The target is a DUF4426 domain-containing protein from Saccharospirillaceae. Its site is a stretch of beta sheet bordered by loops and helical segments, where nonpolar side chains lie among polar ones.

Target sequence: MMFISTRNALCTMALLLTCLSSGALAQSGQRQVHGPWEAHYIVLPTTALQPEIAARNGITRSNNMAFINISILDGRETPAMPHPATLSGQSLNLVGQPISLEFRTITEGQAIYHIAVFRFSHRETLRFQLNFQPEGDSRSYALRFSQAVYREDRP

The starting design is a 75-residue minibinder: MIEVEIKEEDGIVIYILRGKNLTLYVYYNPETGKIRVKARPNEDSTGEDEEEELEELLEVAKRYFMSGALKLEND

Every structure here is a computer model of the two proteins together, and every outcome is predicted from such models, not measured. We compare each mutant with the parent, meaning the best design so far.

Q: Tyr15, in the binder's second strand, lies against target His40 and hydrogen-bonds to it. Does Y15L leave the predicted affinity intact?

A: No, predicted affinity drops sharply, and the mutant cannot be placed reliably on the target. Leucine is shorter and has neither ring nor hydroxyl, so it probably makes a poor partner for the histidine.

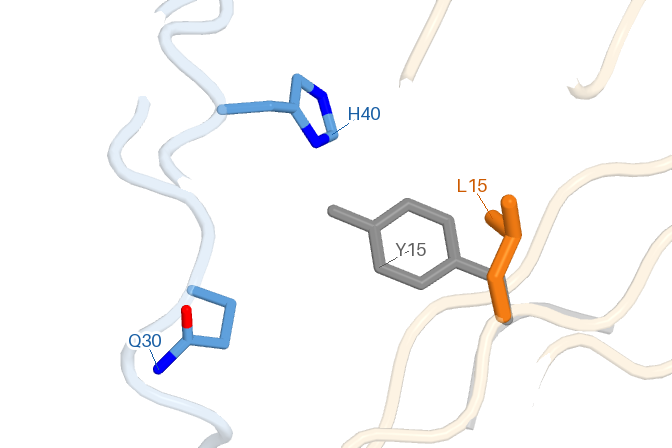
Y15L beside target Gln30 and His40, with the old side chain in gray, the new one in orange and target residues in blue. Only one of the repeated predictions is pictured each time, with dashes for its possible hydrogen bonds; the text goes by what most predictions agree on, which may be fewer bonds.

Q: Ser67, in the loop after the binder's helix, hydrogen-bonds to target Glu108. Is S67D an improvement or a regression in predicted binding?

A: Neither; it is predicted to perform on par. Aspartate only grazes target Ile53, Arg56, Glu108 and Tyr113. The hydrogen bond is gone, which suggests that it contributes little.

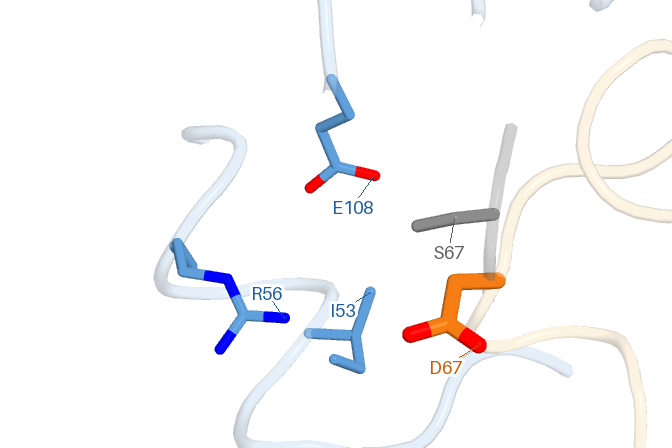
S67D with target Ile53, Arg56 and Glu108.

Q: Binder loop residue Glu31 rests against target Tyr150. Would the E31D mutant be expected to bind less well than the parent?

A: No, about as well in the model. Aspartate keeps the charge and still reaches Tyr150, so the extra length of glutamate seems unnecessary.

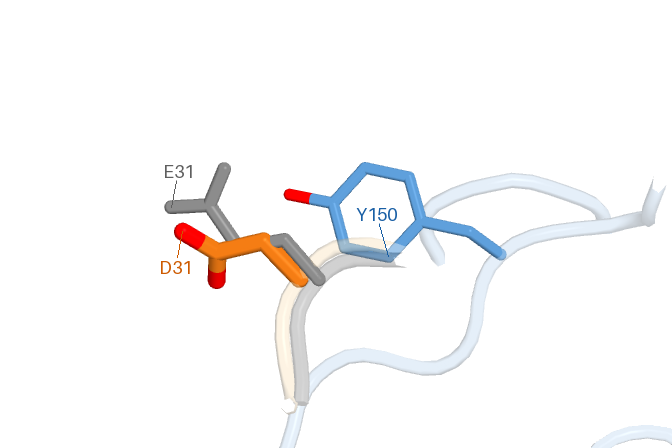
E31D next to target Tyr150.

Q: Ile2, in the binder's opening loop, brushes target Thr78 and Pro79. Does I2M preserve the computed affinity?

A: Yes, computed affinity is about the same. Methionine skims Pro79, while binder Met1 and Val60 lose their packing against target Thr78 and Pro79, respectively. These contacts appear to matter little.

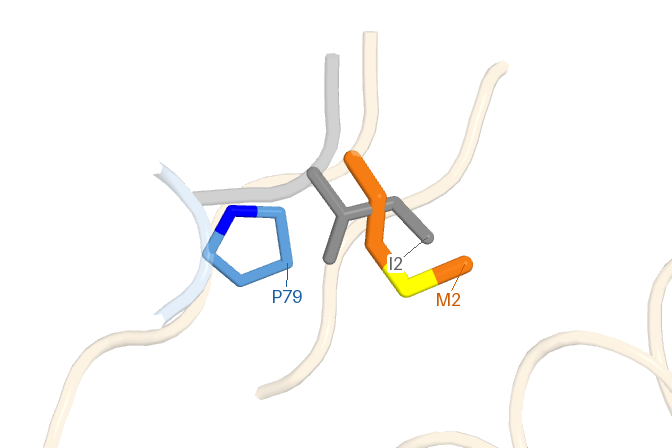
I2M near target Pro79.

Q: Arg63, in the binder's helix, hydrogen-bonds to the backbone of target Pro79 and Ala80 and leans on Pro82, while its own backbone bonds to target Ser71. Is R63K a predicted improvement or a regression?

A: A large regression in predicted binding. Lysine retains the Ser71 and Pro82 contacts but loses the bonds to Pro79 and Ala80, and binder Val60 also comes away from Pro79. Positive charge alone seems insufficient: lysine gives up the bonding of arginine's flat guanidinium group and adds nothing in return.

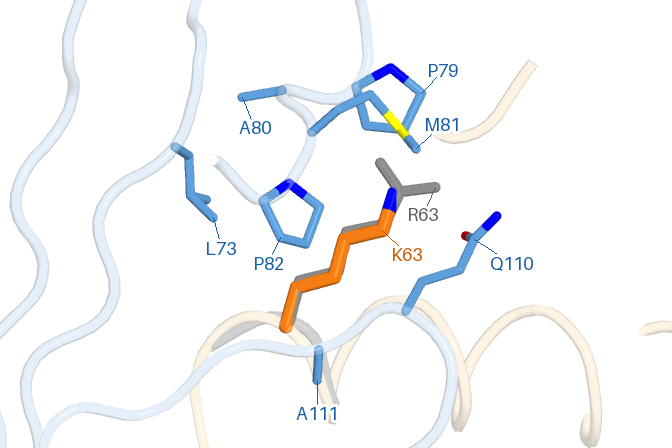
R63K with target residues including Pro79, Ala80 and Pro82.

Q: Take the same Arg63, with its bonds to the target loop. Would R63V be expected to bind less well than the parent?

A: Yes, it is predicted to bind less well. Valine keeps the backbone bond to target Ser71 and nestles against Leu73 and Pro82, and the backbone of binder Pro30 gains a bond to target Gln147. The loop bonds disappear, as do the contacts of binder Tyr15 and Val60 with target His40 and Pro79. Nonpolar packing may partly compensate, which would explain why valine costs less than lysine.

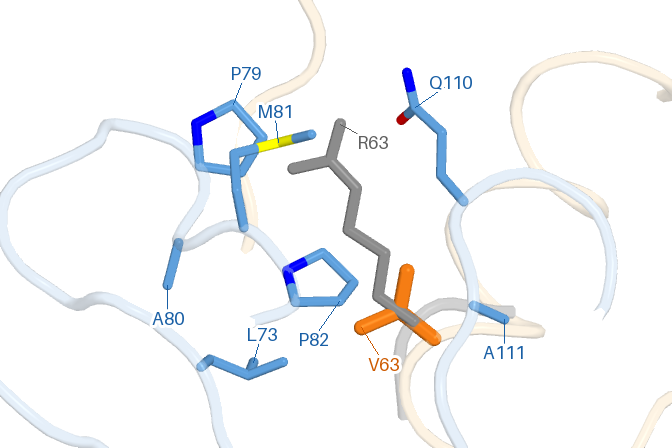
R63V with target residues including Leu73, Pro79, Ala80 and Pro82.

Q: Phe65, just past the binder's helix, presses on target Ile42, and its backbone hydrogen-bonds to target Tyr113. Does F65I leave the modelled affinity intact?

A: No, modelled affinity falls steeply, and no dependable arrangement of the complex emerges. Isoleucine is also hydrophobic, so the reach and flat shape of the ring are probably what count.

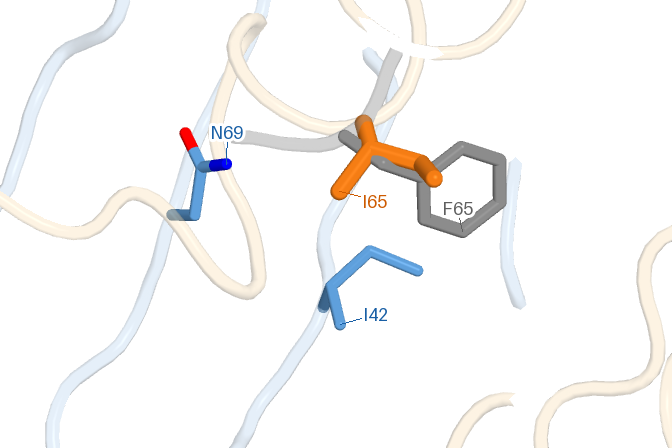
F65I with target Ile42 and Asn69.

Q: Tyr64, in the binder's helix, sits against target His40 and Leu73. In predicted binding, is Y64M an improvement or a regression?

A: A predicted regression. The binder docks differently, with methionine against target Ile42 and Leu44. A flexible chain may be unable to hold the position that the ring occupies.

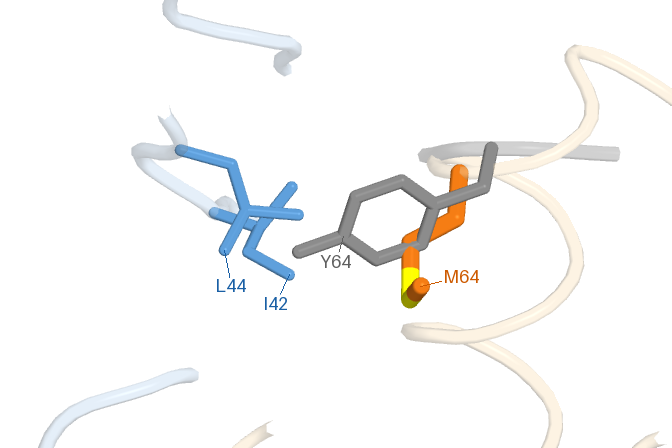
Y64M with target Ile42 and Leu44.

Q: Suppose binder Tyr64 instead presents an acid to target His40 and Leu73. Would Y64E be predicted to bind less well?

A: Yes, far less well by the prediction, which leaves the binder's placement uncertain. Glutamate removes the ring and would bring a charge next to nonpolar Leu73, plausibly a harsher mismatch than methionine.

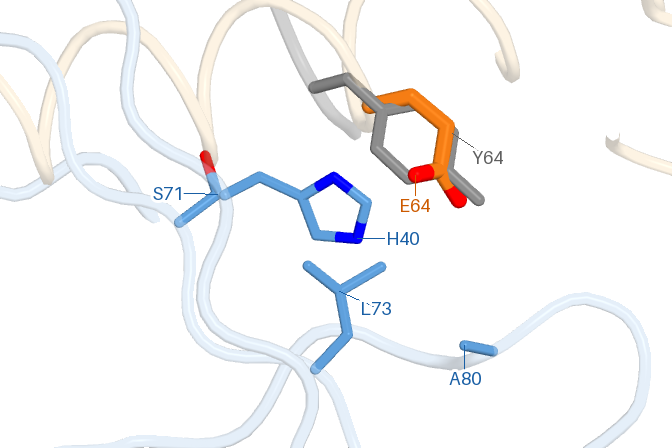
Y64E with target His40, Ser71, Leu73 and Ala80.

Q: Binder loop residue Met66 tucks against target Asn57, Tyr113 and Ile115. Does the predicted affinity survive M66K?

A: No, predicted affinity drops a long way, and the model settles on no trustworthy complex. Lysine is similar in length, but burying its charge in these largely nonpolar surroundings is likely to be costly.

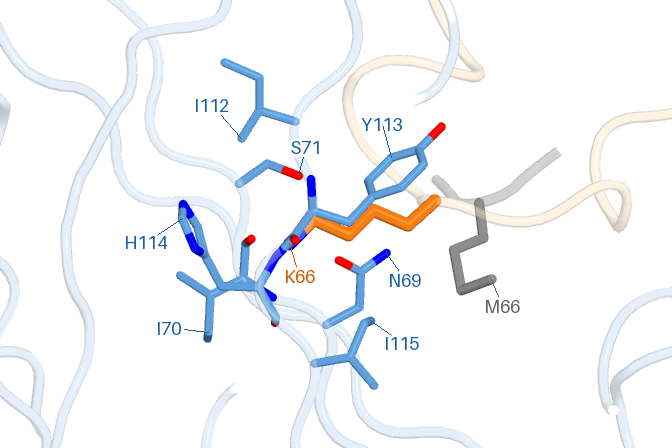
M66K with target residues including Asn69, Tyr113 and Ile115.

Q: Return to binder Ser67 and its hydrogen bond to target Glu108. Is S67N an improvement or a regression in computed binding?

A: Neither; it is computed to be level with the parent. Like aspartate, asparagine makes only glancing contact with target Ile53, Arg56, Glu108 and Tyr113. The position seems to accept small polar residues, acidic or neutral.

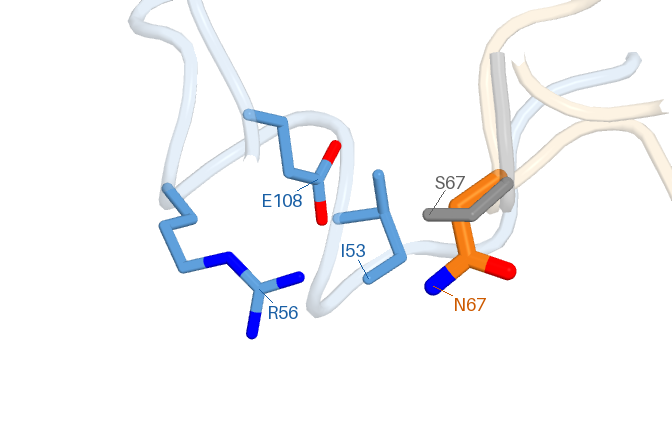
S67N with target Ile53, Arg56 and Glu108.

Q: The parent is still the starting design, with Arg63 bonded to the backbone of target Pro79 and Ala80. Would R63Y be expected to bind less well?

A: No, it is predicted to bind better, and this mutant becomes the parent. Tyrosine keeps the backbone bond to target Ser71, lies against Met81, Pro82 and Ala111, and hydrogen-bonds to Gln110. Arginine's loop bonds are lost, as are the contacts of binder Tyr15 with target His40 in this model. A broad ring with a polar tip apparently more than repays the loss, which lysine and valine do not.

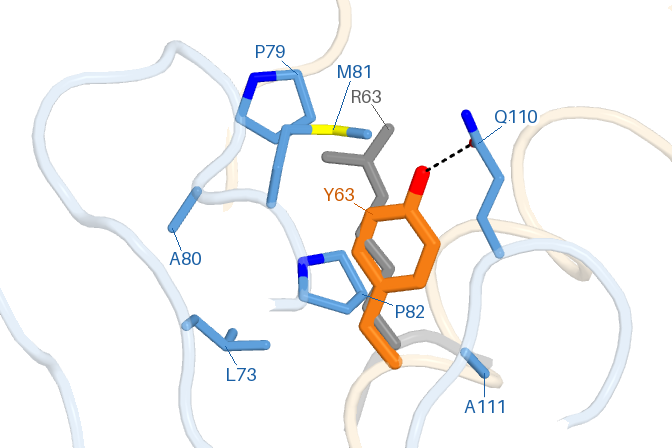
R63Y with target residues including Met81, Pro82, Gln110 and Ala111.

Q: Ile35, in the binder's fourth strand, meets target Leu44. Does I35F leave the new parent's predicted affinity intact?

A: No, predicted affinity is much lower. Phenylalanine lands on target Ala48 and the binder shifts. Its Met1 moves from target Thr78 to Arg31, and its Val4 and Ile6 replace Val13 and Tyr28 against target Gln30. The ring is probably too bulky for the original fit.

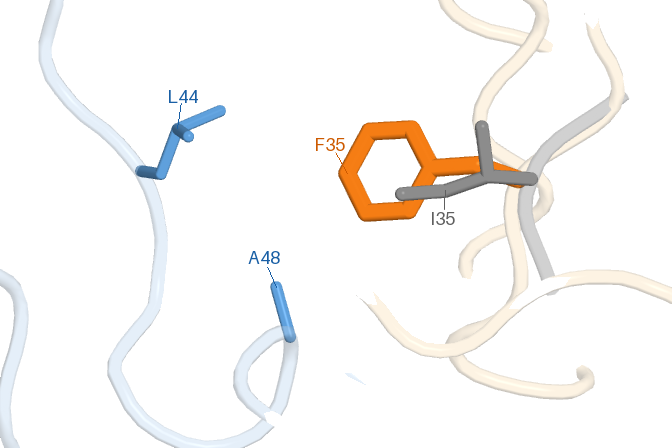
I35F with target Leu44 and Ala48.

Q: In the current parent, binder Met66 is surrounded by target Leu49, Asn57, Ile59, Phe67, Tyr113 and Ile115. Is M66F a predicted improvement or a regression?

A: An improvement in predicted binding, so the substitution is carried forward with R63Y. The ring trades target Ile115 for Ile53 and keeps the other neighbors. Binder Lys62 gains a salt bridge to target Glu108, binder Pro30 a backbone bond to target Gln147, and binder Tyr63 packing against target Gln110. Meanwhile, binder Lys62 and Phe65 lose their backbone bonds to target Tyr113, and binder Glu31 eases off target Tyr150. A rigid ring likely fills this hydrophobic pocket better, though the surrounding adjustments may contribute.

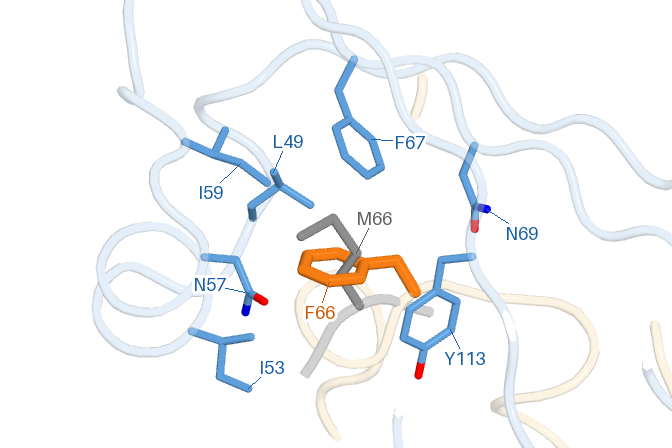
M66F with target residues including Leu49, Ile53, Ile59, Phe67 and Tyr113.

Q: Arg40, in the binder's fourth strand, has no lasting contact with the target. Would R40E be expected to bind less well than the parent?

A: Yes, less well in the model. Glutamate makes no lasting contact either. Elsewhere, binder Pro30, Lys62 and Phe66 lose their links to target Gln147, Glu108 and Ile59, respectively, while binder Glu31 and Phe66 pick up target Tyr150 and Ile115. The charge reversal may act indirectly, but local contacts do not explain the result.

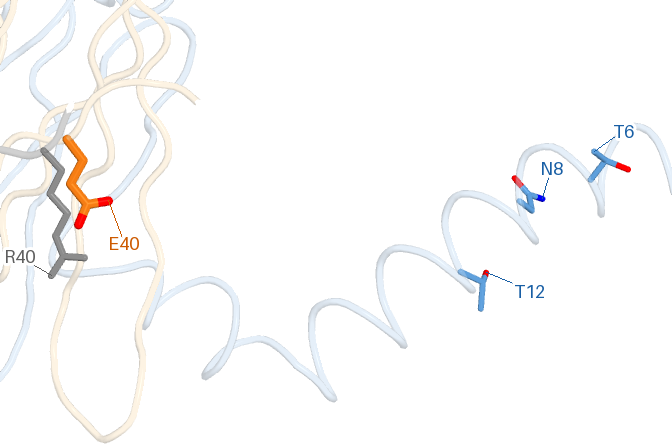
R40E with target Thr6, Asn8 and Thr12.

Q: Leu57, in the binder's helix, also has no regular partner on the target. Does L57A leave the computed affinity intact?

A: Yes, computed affinity holds. Alanine likewise stays clear of the target. Binder Met1 leaves target Thr78 and binder Lys62 loses its salt bridge to target Glu108, suggesting that neither contact is essential.

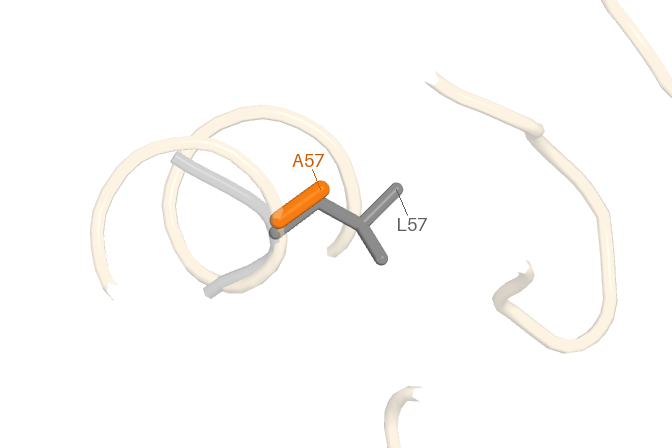
L57A, with no target residue near enough to draw.

Q: Binder Glu31 now only brushes target Tyr150. In modelled binding, is E31Q an improvement or a regression?

A: Neither; modelled binding is on par. Glutamine touches Tyr150 just as lightly, and the salt bridge from binder Lys62 again disappears. Position 31 does not seem to need a charge.

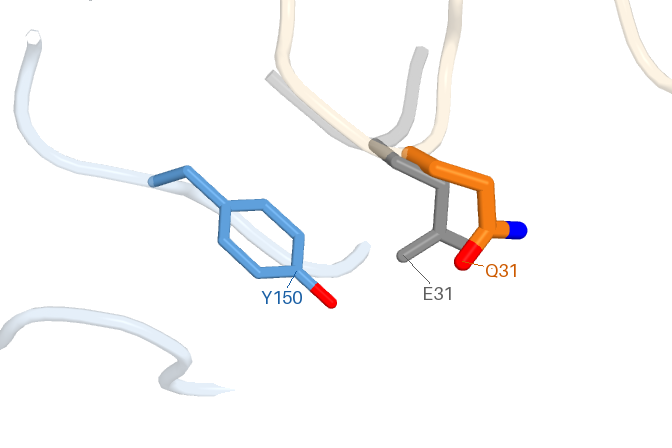
E31Q next to target Tyr150.

Q: Val4, in the binder's first strand, makes faint contact with target Pro79. Would V4A be predicted to bind less well than the parent?

A: Yes, it is predicted to bind far less well. Alanine has no persistent target contact, and the binder shifts. So faint a contact hardly explains the loss; valine, which suits beta strands, may instead support the binder's own fold.

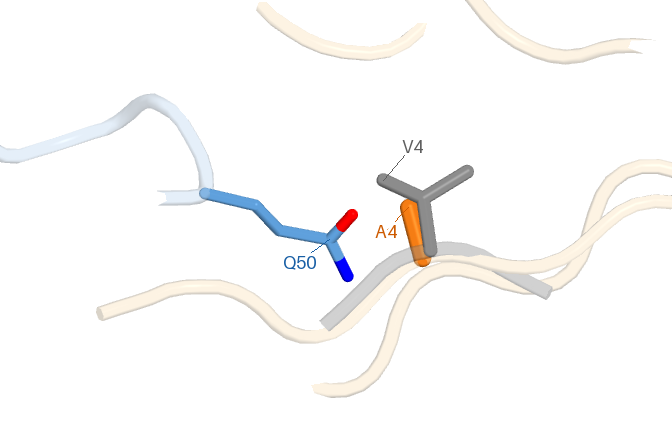
V4A with target Gln50.

Q: Leu70, in the binder's tail loop, hydrogen-bonds through its backbone to target Gln50. Does L70V leave the predicted affinity intact?

A: No, predicted affinity drops, although valine keeps that bond. Binder Pro30, Lys62 and Phe66 lose their links to target Gln147, Glu108 and Ile59, while binder Ile2, Glu31 and Lys62 gain contacts with target Pro79, Tyr150 and Tyr113, respectively. The shorter, beta-branched side chain may alter how the loop sits, but the cause is unclear.

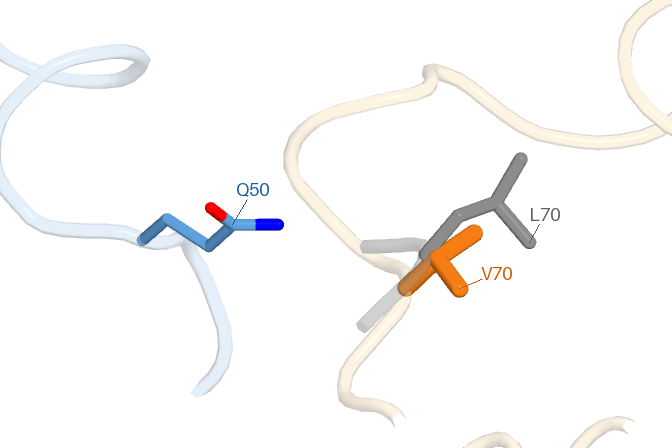
L70V with target Gln50.

The best design overall carries R63Y and M66F. It is predicted to bind better than the starting design, and its interface is modelled with confidence.

Final sequence: MIEVEIKEEDGIVIYILRGKNLTLYVYYNPETGKIRVKARPNEDSTGEDEEEELEELLEVAKYYFFSGALKLEND

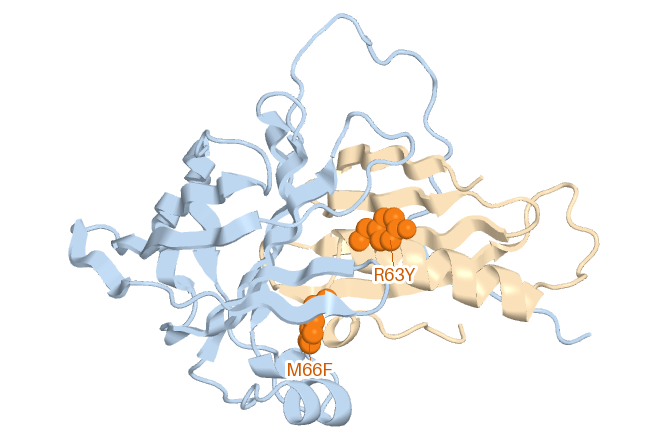
The final complex, with the target in pale blue, the binder in pale orange and the side chains from R63Y and M66F as orange spheres.

So what does this target want from a binder? The predictions favor a run of aromatic residues where the binder's helix gives way to a loop. Binder Tyr63 covers target Met81 and Pro82 and hydrogen-bonds to Gln110. Binder Tyr64 lies against target His40 and Leu73, binder Phe65 meets target Ile42, and binder Phe66 fills the pocket lined by target Leu49, Ile53, Asn57, Ile59, Phe67 and Tyr113.

On the binder's sheet, the predictions favor Tyr15, whose ring and hydroxyl suit target His40 in the final model, and the aliphatic Ile35 against target Leu44. Binder Tyr28 also contacts target Gln30, Ile42, Val43 and Gln147, though no mutant tests it. Binder Val4, Arg40 and Leu70 appear worth keeping even though their side chains do little directly at the interface, whereas positions 2, 31, 57 and 67 tolerate the substitutions tried.

The models disfavor replacing the rings at binder positions 15, 64 and 65, placing an acid at 64 or a lysine at 66, using lysine or valine at 63, and crowding position 35 with a ring. At this site, the predictions suggest choosing a side chain for the surface it must fit, since a conservative swap such as R63K can fare much worse than a bolder one such as R63Y.